Nanobody variants against a GIY-YIG domain protein

A phenylalanine on a strand of the target, touched by leucines from the binder's CDR3 loop, is the landmark of this site. The target is a GIY-YIG domain-containing protein from the Bacteroidota/Chlorobiota group, and the binder is a 126-residue nanobody.

Target sequence: MDHNYFVYILTNKNRTVLYTGVTNDLEVRLKQHVENRENKFAFTFKYNCHYLIFFERYQFVEQTIEREKEIKGWTRKKKNELIEFFNPKWRFLNEEIIER

Starting binder: EVQLVESGGGLVQPGGSLRLSCAASGFTFSKYYMSWVRQAPGKGLEWIGRIDDEGDTRYNPSLKSLVTISRDNSKNTLYLQMNSLRAEDTATYYCARGLLSDSSSYYDSVRALLYWGQGTTVTVSS

This is the structural model for those sequences.
């Protein structure tokens, strides 16, 4: 299976803050958000946004970036509606992605 | 570890039928939505359909008349029955695992699929 790109949404433990990102390797990126903190000034570091609640897979990076831009432009209500359609219980999906 | 292994591909004549199998291991098969996806040479991925934990199916409307998805939870096996095959059905066919049935939304697409097999190739020679 070639060309895996993901747009994803992270949240903090209390589900009050959302972060939208793009990656070609979701497992690695999730580990980076938890273990290494890419940058102490980064949004995900400041708000402890490590918990995956949403993702979409695309074959091509351009589609993925277009979707990221679209989602980032939405109101919080619209983002919540997408997340609730995908993940109605707002479960943290990290353990389903990260293989032990 | 999660493993998905497709089999049953090969050469078929137009109008023929073929059943593909997908052997699953490394997870509780009966709890997950399972999907089939294909990729023709030089084309993008095309979603074929999915089957939920209760056996309810949903299909790509353009393929609905040609395909049937089933599962045997006692054998951890997913099946794709294809009938009336055409040259345009030549592709690599993949099975894929989604999220747990109680936690996922349903997309009629490949967007929510995390684990994929290596694929099995079907060639329909006209």
């Amino acid at each position: 299976m070639d060309h895996n790109y993901f747009v994803y949404i992270l949240t903090n433990k209390n589900r009050t803050v959302l972060y939208t990102g793009v990656t070609n390797d979701l497992e690695v990126r999730l580990k980076q958000h938890v273990e290494n903190r890419e940058n102490k000034f980064a949004f995900t570091f400041k708000y402890n946004c490590h918990y995956l609640i949403f993702f979409e897979r695309y074959q091509f990076v351009e589609q993925t970036i277009e979707r990221e831009k679209e989602i980032k432009g939405w109101t919080r209500k619209k983002k919540n509606e997408l997340i609730e359609f995908f993940n109605p219980k707002w479960r943290f999906l990290n353990e389903e992605i990260i293989e032990r | 570890e999660v493993q998905l292994v497709e089999s049953g591909g090969g050469l078929v004549q137009p109008g023929g039928s073929l059943r593909l199998s997908c052997a699953a291991s490394g997870f509780t098969f009966s709890k997950y939505y399972m999907s089939w996806v294909r990729q023709a040479p030089g084309k993008g991925l095309e979603w074929i359909g999915r089957i939920d934990d209760e056996g309810d199916t949903r299909y790509n409307p353009s393929l609905k008349s040609l395909v049937t998805i089933s599962r045997d939870n006692s054998k951890n096996t997913l099946y794709l029955q294809m009938n009336s095959l055409r040259a345009e059905d030549t592709a690599t066919y993949y099975c894929a695992r989604g999220l747990l049935s109680d936690s996922s939304s349903y997309y009629d697409s490949v967007r929510a699929l995390l684990y994929w097999g290596q694929g099995t190739t079907v060639t329909v020679s006209s």

All structures and outcomes here come from computation, not measurement. Numbering is sequential along each chain and follows no antibody scheme.

At the start, binder Leu99 and Leu114 rest on that phenylalanine, target Phe55, while the binder's framework residue Trp116 meets target Met1 and Arg57. Each step changes the parent sequence, the best binder so far, and is compared with it. Only improvements carry forward.

Step 1. L100H binding outlook: likely negative. Binder Leu100, in CDR3, only grazes target Arg91 and Glu96. With histidine there, the binder cannot be placed reliably, and such light contacts do not explain the loss.

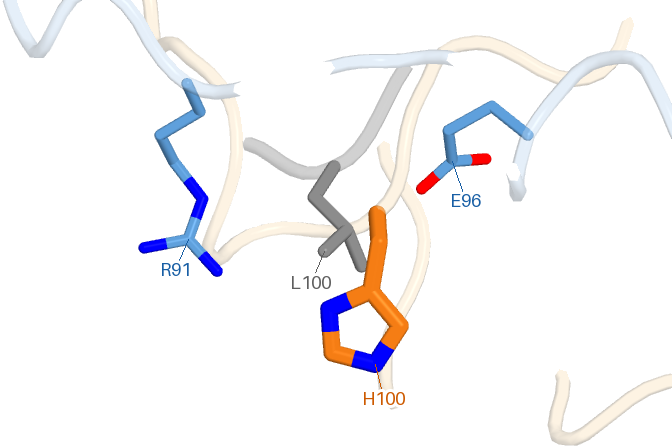
L100H beside target Arg91 and Glu96, with the old side chain gray, the new one orange and target residues blue. Dashes in these pictures mark polar contacts in a single prediction; the text counts only contacts that most of the models share.

Step 2. For the S105M/R111W variant, binding to the target probably deteriorates. In the parent's CDR3, Ser105 touches target Phe86, while Arg111 lies against target Glu56 and Tyr58 and pairs its backbone with target Arg57. The variant has no dependable pose. Added hydrophobic bulk may fit poorly at either position.

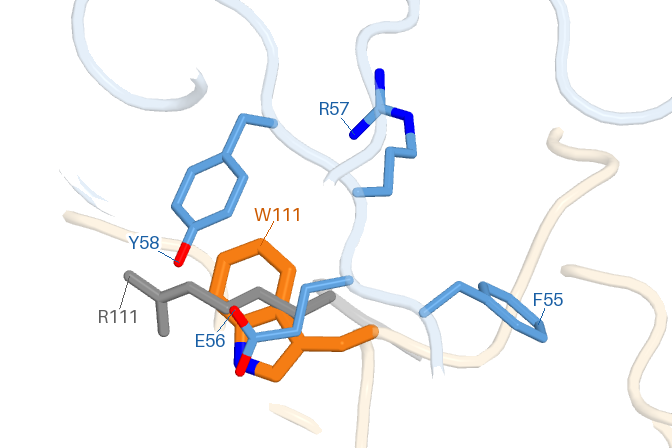
R111W with target Phe55, Glu56, Arg57 and Tyr58.

Step 3. Here's what R111P does to this binder: it lowers predicted affinity. The binding geometry becomes uncertain. Proline lacks an amide hydrogen and restricts the backbone, so it plausibly disrupts the pairing with target Arg57, besides removing arginine's long side chain.

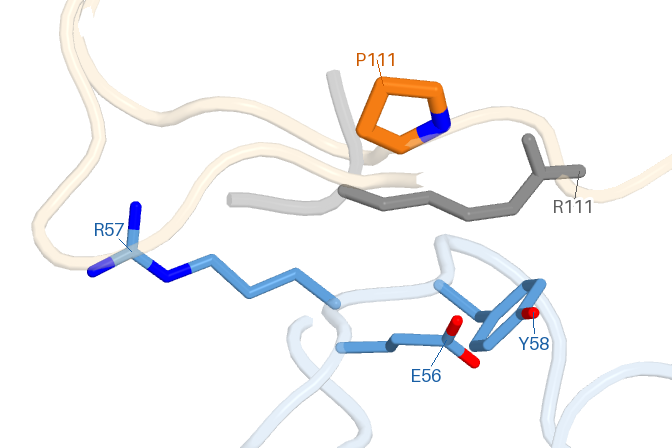
R111P with target Glu56, Arg57 and Tyr58.

Step 4. The S105G variant is a keeper, predicted to bind better. Serine's contact with target Phe86 gives way to a faint touch of glycine on target Phe85. Removing the side chain may let CDR3 settle closer to this helix. S105G joins the parent sequence.

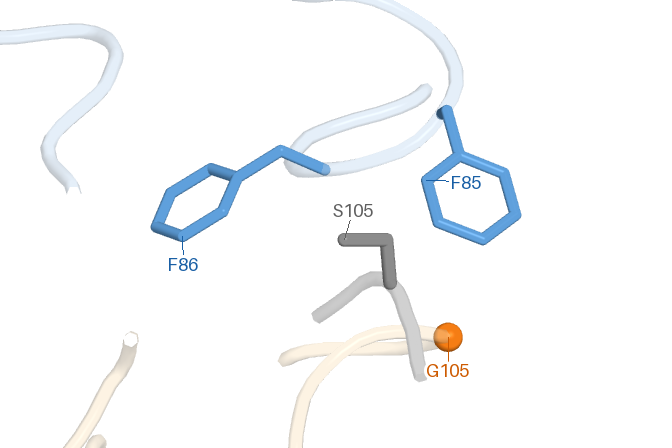
S105G with target Phe85 and Phe86.

Step 5. Y32F binding outlook: likely positive. This CDR1 ring loses its hydrogen bond to target Glu99 but stays against it. Binder Lys31 gains a salt bridge to that glutamate, and binder Phe27 and Thr28 engage target Arg100. The new CDR1 contacts seem to outweigh a lost salt bridge between binder Asp102 and target Arg91. Y32F carries forward.

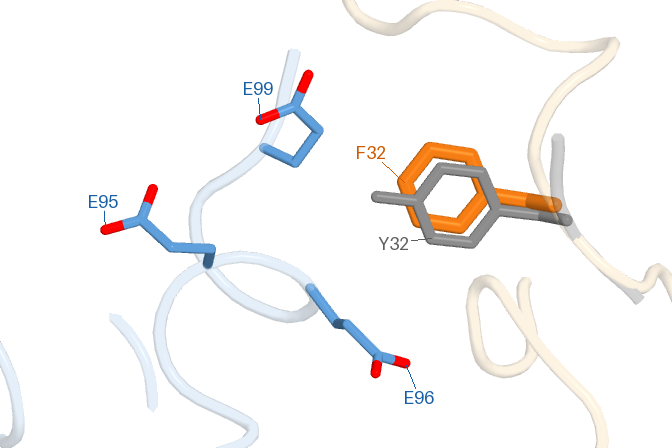
Y32F with target Glu95, Glu96 and Glu99.

Step 6. For the Y33T variant, binding probably weakens. Neither residue at this CDR1 position holds a lasting contact with the target. Binder Asp102 regains its bridge to target Arg91, and binder Arg97 no longer sits near the like charge of target Arg100. Both shifts look helpful, so the contacts leave the decline unexplained.

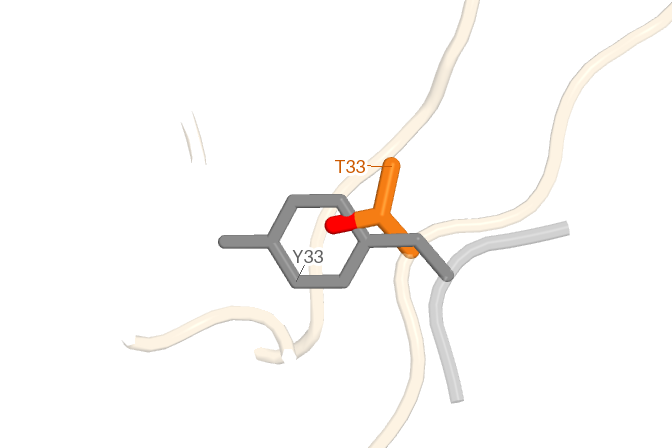
Y33T, with no target residue close enough to draw.

Step 7. Here's what R97Y/Y106L does: it lowers expected affinity. In CDR3, binder Arg97 hydrogen-bonds to the backbone of target Glu96 and Ile97, whereas tyrosine merely brushes target Arg100. Binder Tyr106 covers target Phe85 and Phe86, but leucine reaches only the latter. The bridge from binder Lys31 to target Glu99 also goes. Either change could be responsible.

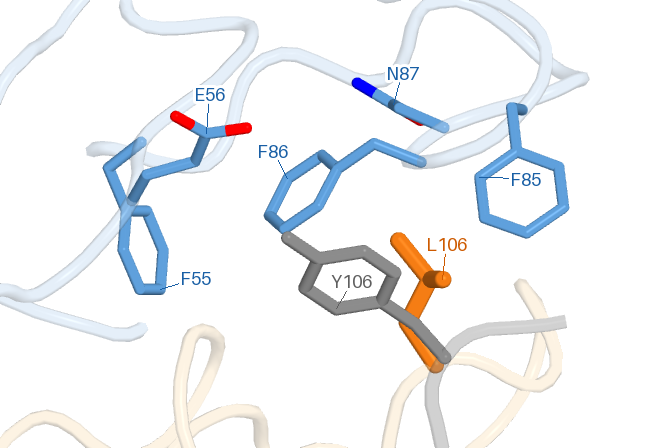
Y106L with target Phe55, Glu56, Phe85, Phe86 and Asn87.

Step 8. The L100E/R111E variant is one to drop, predicted to bind far worse. In the parent, Leu100 now touches target Glu96 and makes a backbone hydrogen bond to it, while Arg111 lies against target Glu56. No trustworthy pose emerges for the variant. Each change puts an acid near a target acid, so repulsion is a reasonable inference.

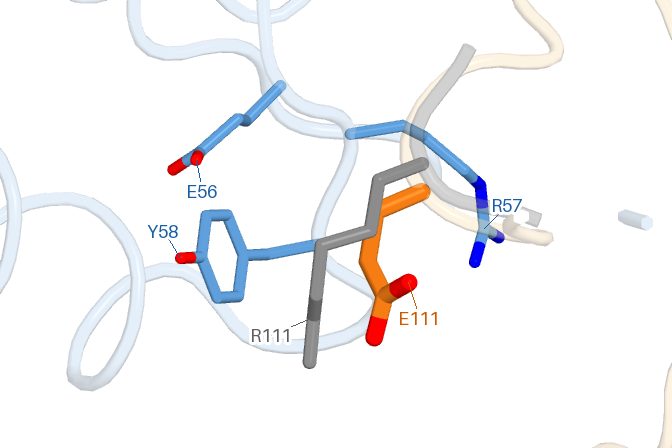
R111E laid onto the parent's pose, with target Glu56, Arg57 and Tyr58.

Step 9. R97L binding outlook: likely strongly negative. Leucine's side chain cannot donate the hydrogen bonds that binder Arg97 makes to the backbone of target Glu96 and Ile97, and the binder's placement becomes unclear. Those bonds appear to be worth the cost of sitting near the positive target Arg100.

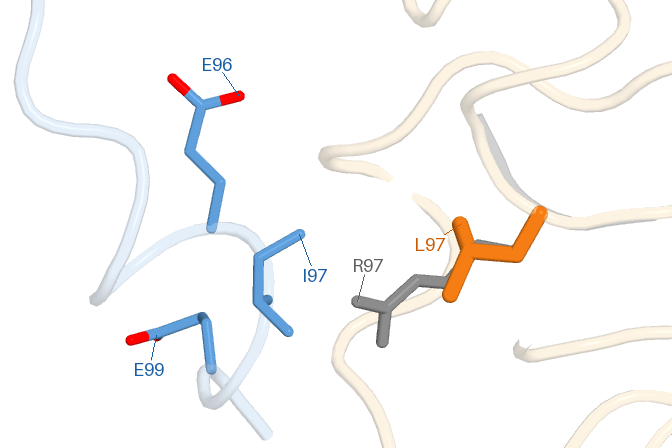
R97L laid onto the parent's pose, with target Glu96, Ile97 and Glu99.

Step 10. For the Y33T/L100K variant, binding probably improves. Binder Thr33 makes no steady target contact. Where binder Leu100 leans on target Glu96, lysine lies along target Glu99 and forms a salt bridge with it. Since Y33T alone does worse on this same parent, the gain most likely comes from the lysine. Both changes enter the parent sequence.

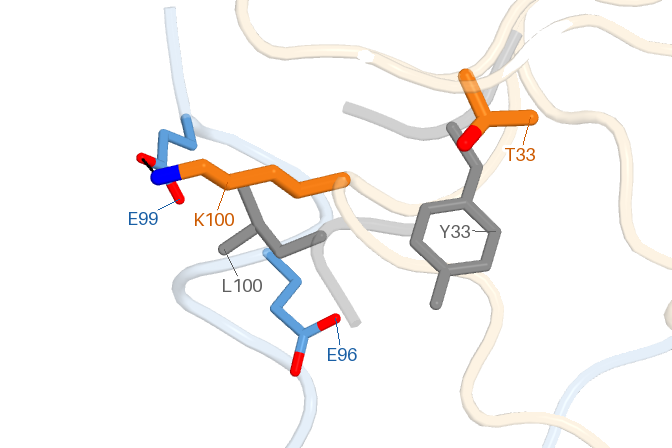
L100K and Y33T with target Glu96 and Glu99.

Step 11. Here's what R97P does: it sharply lowers predicted affinity. In this parent, Arg97 hydrogen-bonds to the backbone of target Glu99. The proline variant finds no convincing pose. As with leucine, the side-chain donor is gone, and proline may also distort the base of CDR3.

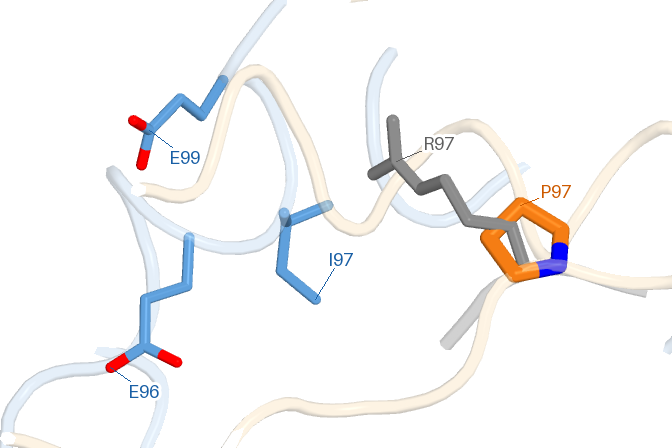
R97P laid onto the parent's pose, with target Glu96, Ile97 and Glu99.

Step 12. The Y107S variant is a keeper, expected to bind better. Neither side chain at this CDR3 position consistently reaches the target, and binder Thr28 loses its hydrogen bond to the backbone of target Arg100. The contacts do not account for the gain, though an effect on loop shape is possible. Y107S carries forward.

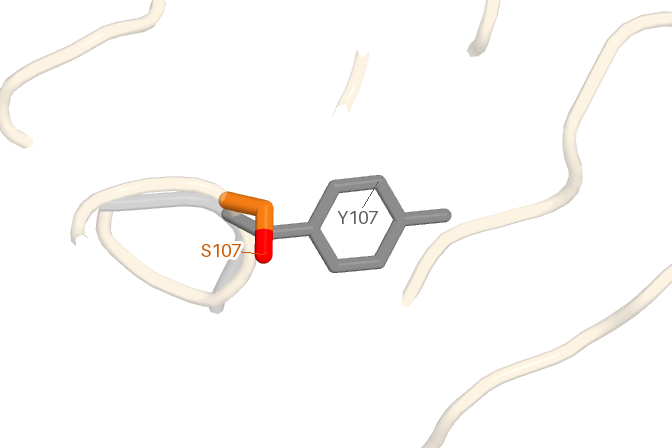
Y107S, with no target residue near enough to show.

Step 13. A112W/Y115H binding outlook: likely strongly negative. In CDR3, tryptophan presses on target Phe55 and Phe86, which alanine only skims. Histidine loses the hydrogen bonds from binder Tyr115 to target Glu27 and the backbone of target Ile97. Binder Gly105 also loses a backbone bond with target Phe85, and binder Tyr106 leaves target Glu56. Crowding, lost polar bonds or both may be at fault.

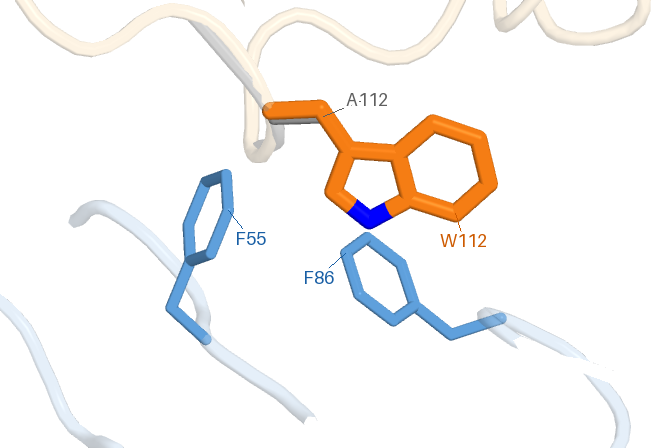
A112W with target Phe55 and Phe86.

Step 14. For the R111Y variant, binding probably deteriorates greatly. Tyrosine keeps the packing on target Glu56 and Tyr58 and the backbone pairing with target Arg57, but lacks arginine's additional bond to that backbone. Binder Gly105 and Tyr106 again lose their bonds to target Phe85 and Glu56, respectively. Packing alone seems unable to replace arginine's charge and donor groups.

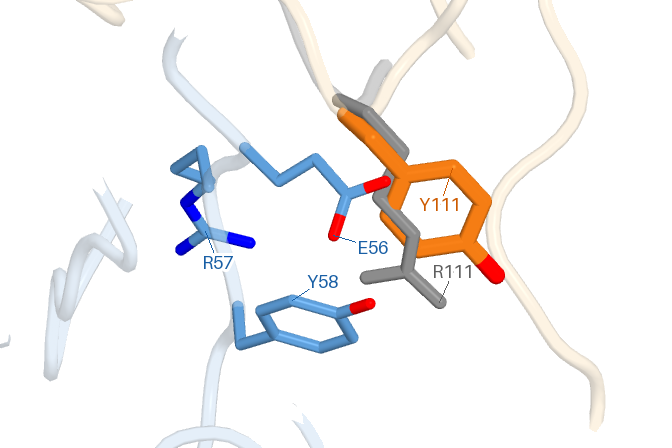
R111Y with target Glu56, Arg57 and Tyr58.

Step 15. Here's what G105F does: it lowers modelled affinity. The new ring meets target Phe86, but glycine's backbone bond with target Phe85 disappears, as does the hold of binder Tyr106 on target Glu56. As in step 4, a close backbone approach appears more valuable than side-chain contact.

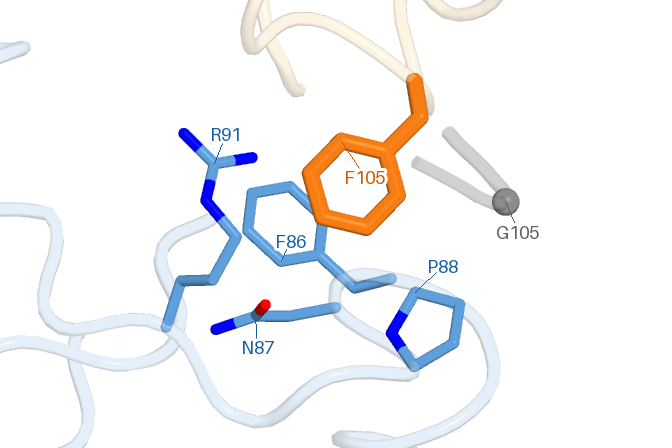
G105F, with the parent laid onto the new pose, beside target Phe86, Asn87, Pro88 and Arg91.

Step 16. The Y106F variant is one to drop, predicted to bind far worse. Without its hydroxyl, the ring loses the hydrogen bond to target Glu56 and shifts from target Glu56, Phe85 and Phe86 to target Phe86 and Leu93. The bridge from binder Lys100 to target Glu99 breaks too. The hydroxyl probably helps position the loop.

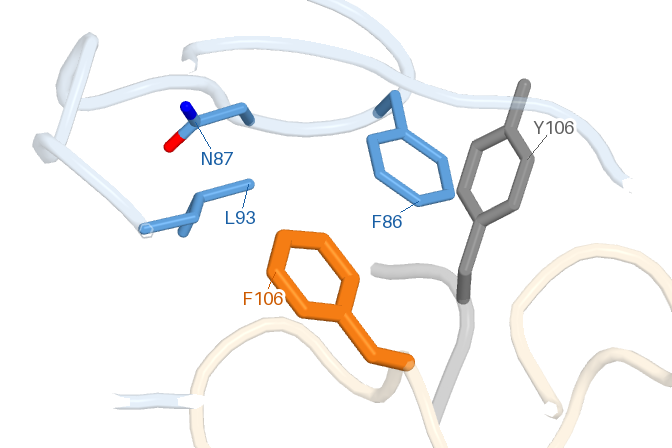
Y106F, with the parent laid onto the new pose, beside target Phe86, Asn87 and Leu93.

Step 17. D52S binding outlook: likely negative. This CDR2 position has no stable target contact before or after. Yet binder Tyr106 moves from target Glu56 to target Phe55, and binder Gly105 loses its bond with target Phe85, suggesting an indirect effect on CDR3.

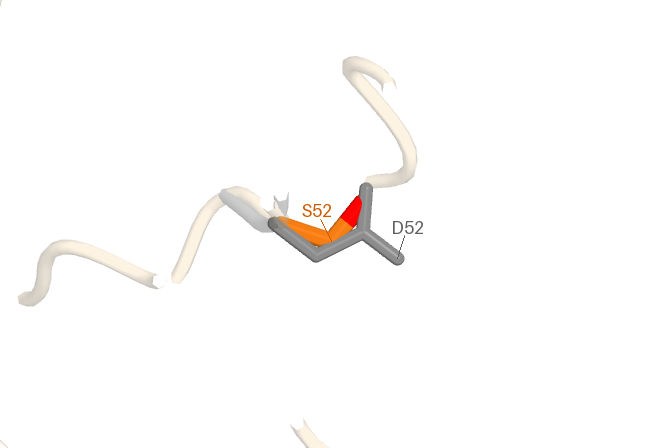
D52S, with the parent laid onto the new pose and no target residue close enough to draw.

Step 18. For the A112G variant, binding probably persists about unchanged. Alanine lightly touches target Phe55 and Phe86, and glycine only the former. Small gains elsewhere, including a backbone bond between binder Gly105 and target Phe86, may offset the missing methyl. The parent sequence keeps alanine.

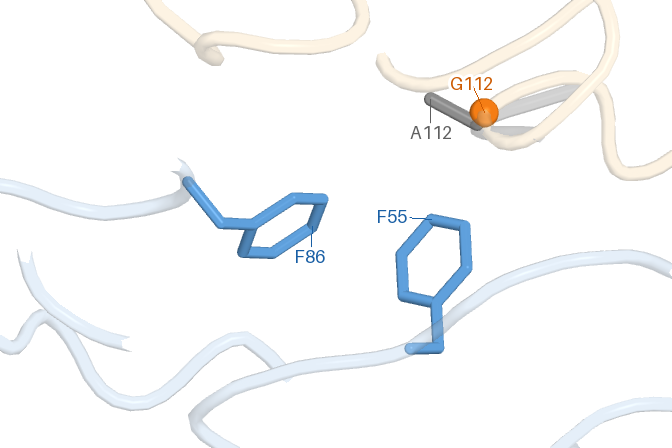
A112G with target Phe55 and Phe86.

The best design of the series is the step 12 variant, Y32F/Y33T/L100K/S105G/Y107S. It has a confidently modelled interface and is predicted to bind far better than the start.

Final binder: EVQLVESGGGLVQPGGSLRLSCAASGFTFSKFTMSWVRQAPGKGLEWIGRIDDEGDTRYNPSLKSLVTISRDNSKNTLYLQMNSLRAEDTATYYCARGLKSDSSGYSDSVRALLYWGQGTTVTVSS

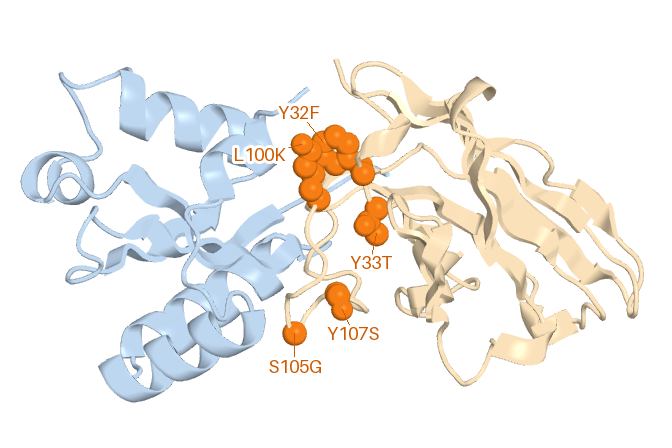
The whole final complex, with the target pale blue, the binder pale orange and side chains that differ from the start as orange spheres.

Against this target, the predictions favor a CDR3 that combines hydrophobic packing with well-placed polar groups. Binder Leu99 and Leu114 cover target Phe55, and binder Trp116 meets target Met1 and Arg57, although no step tests these positions. Around them, the binder does best with Arg97 bonding to the target's backbone, Lys100 pairing with target Glu99, Tyr106 offering its hydroxyl to target Glu56, and Arg111 lying along the strand at target Arg57.

The predictions also favor glycine at binder position 105, phenylalanine over tyrosine at 32 and serine over tyrosine at 107, with either alanine or glycine at 112. They argue against replacing either arginine, removing the hydroxyl of binder Tyr106, adding bulk at 105 or swapping binder Asp52 for serine. Paired changes add a less certain warning against acids facing the target's glutamates, and against enlarging binder Ala112 while giving up the hydrogen bonds of binder Tyr115.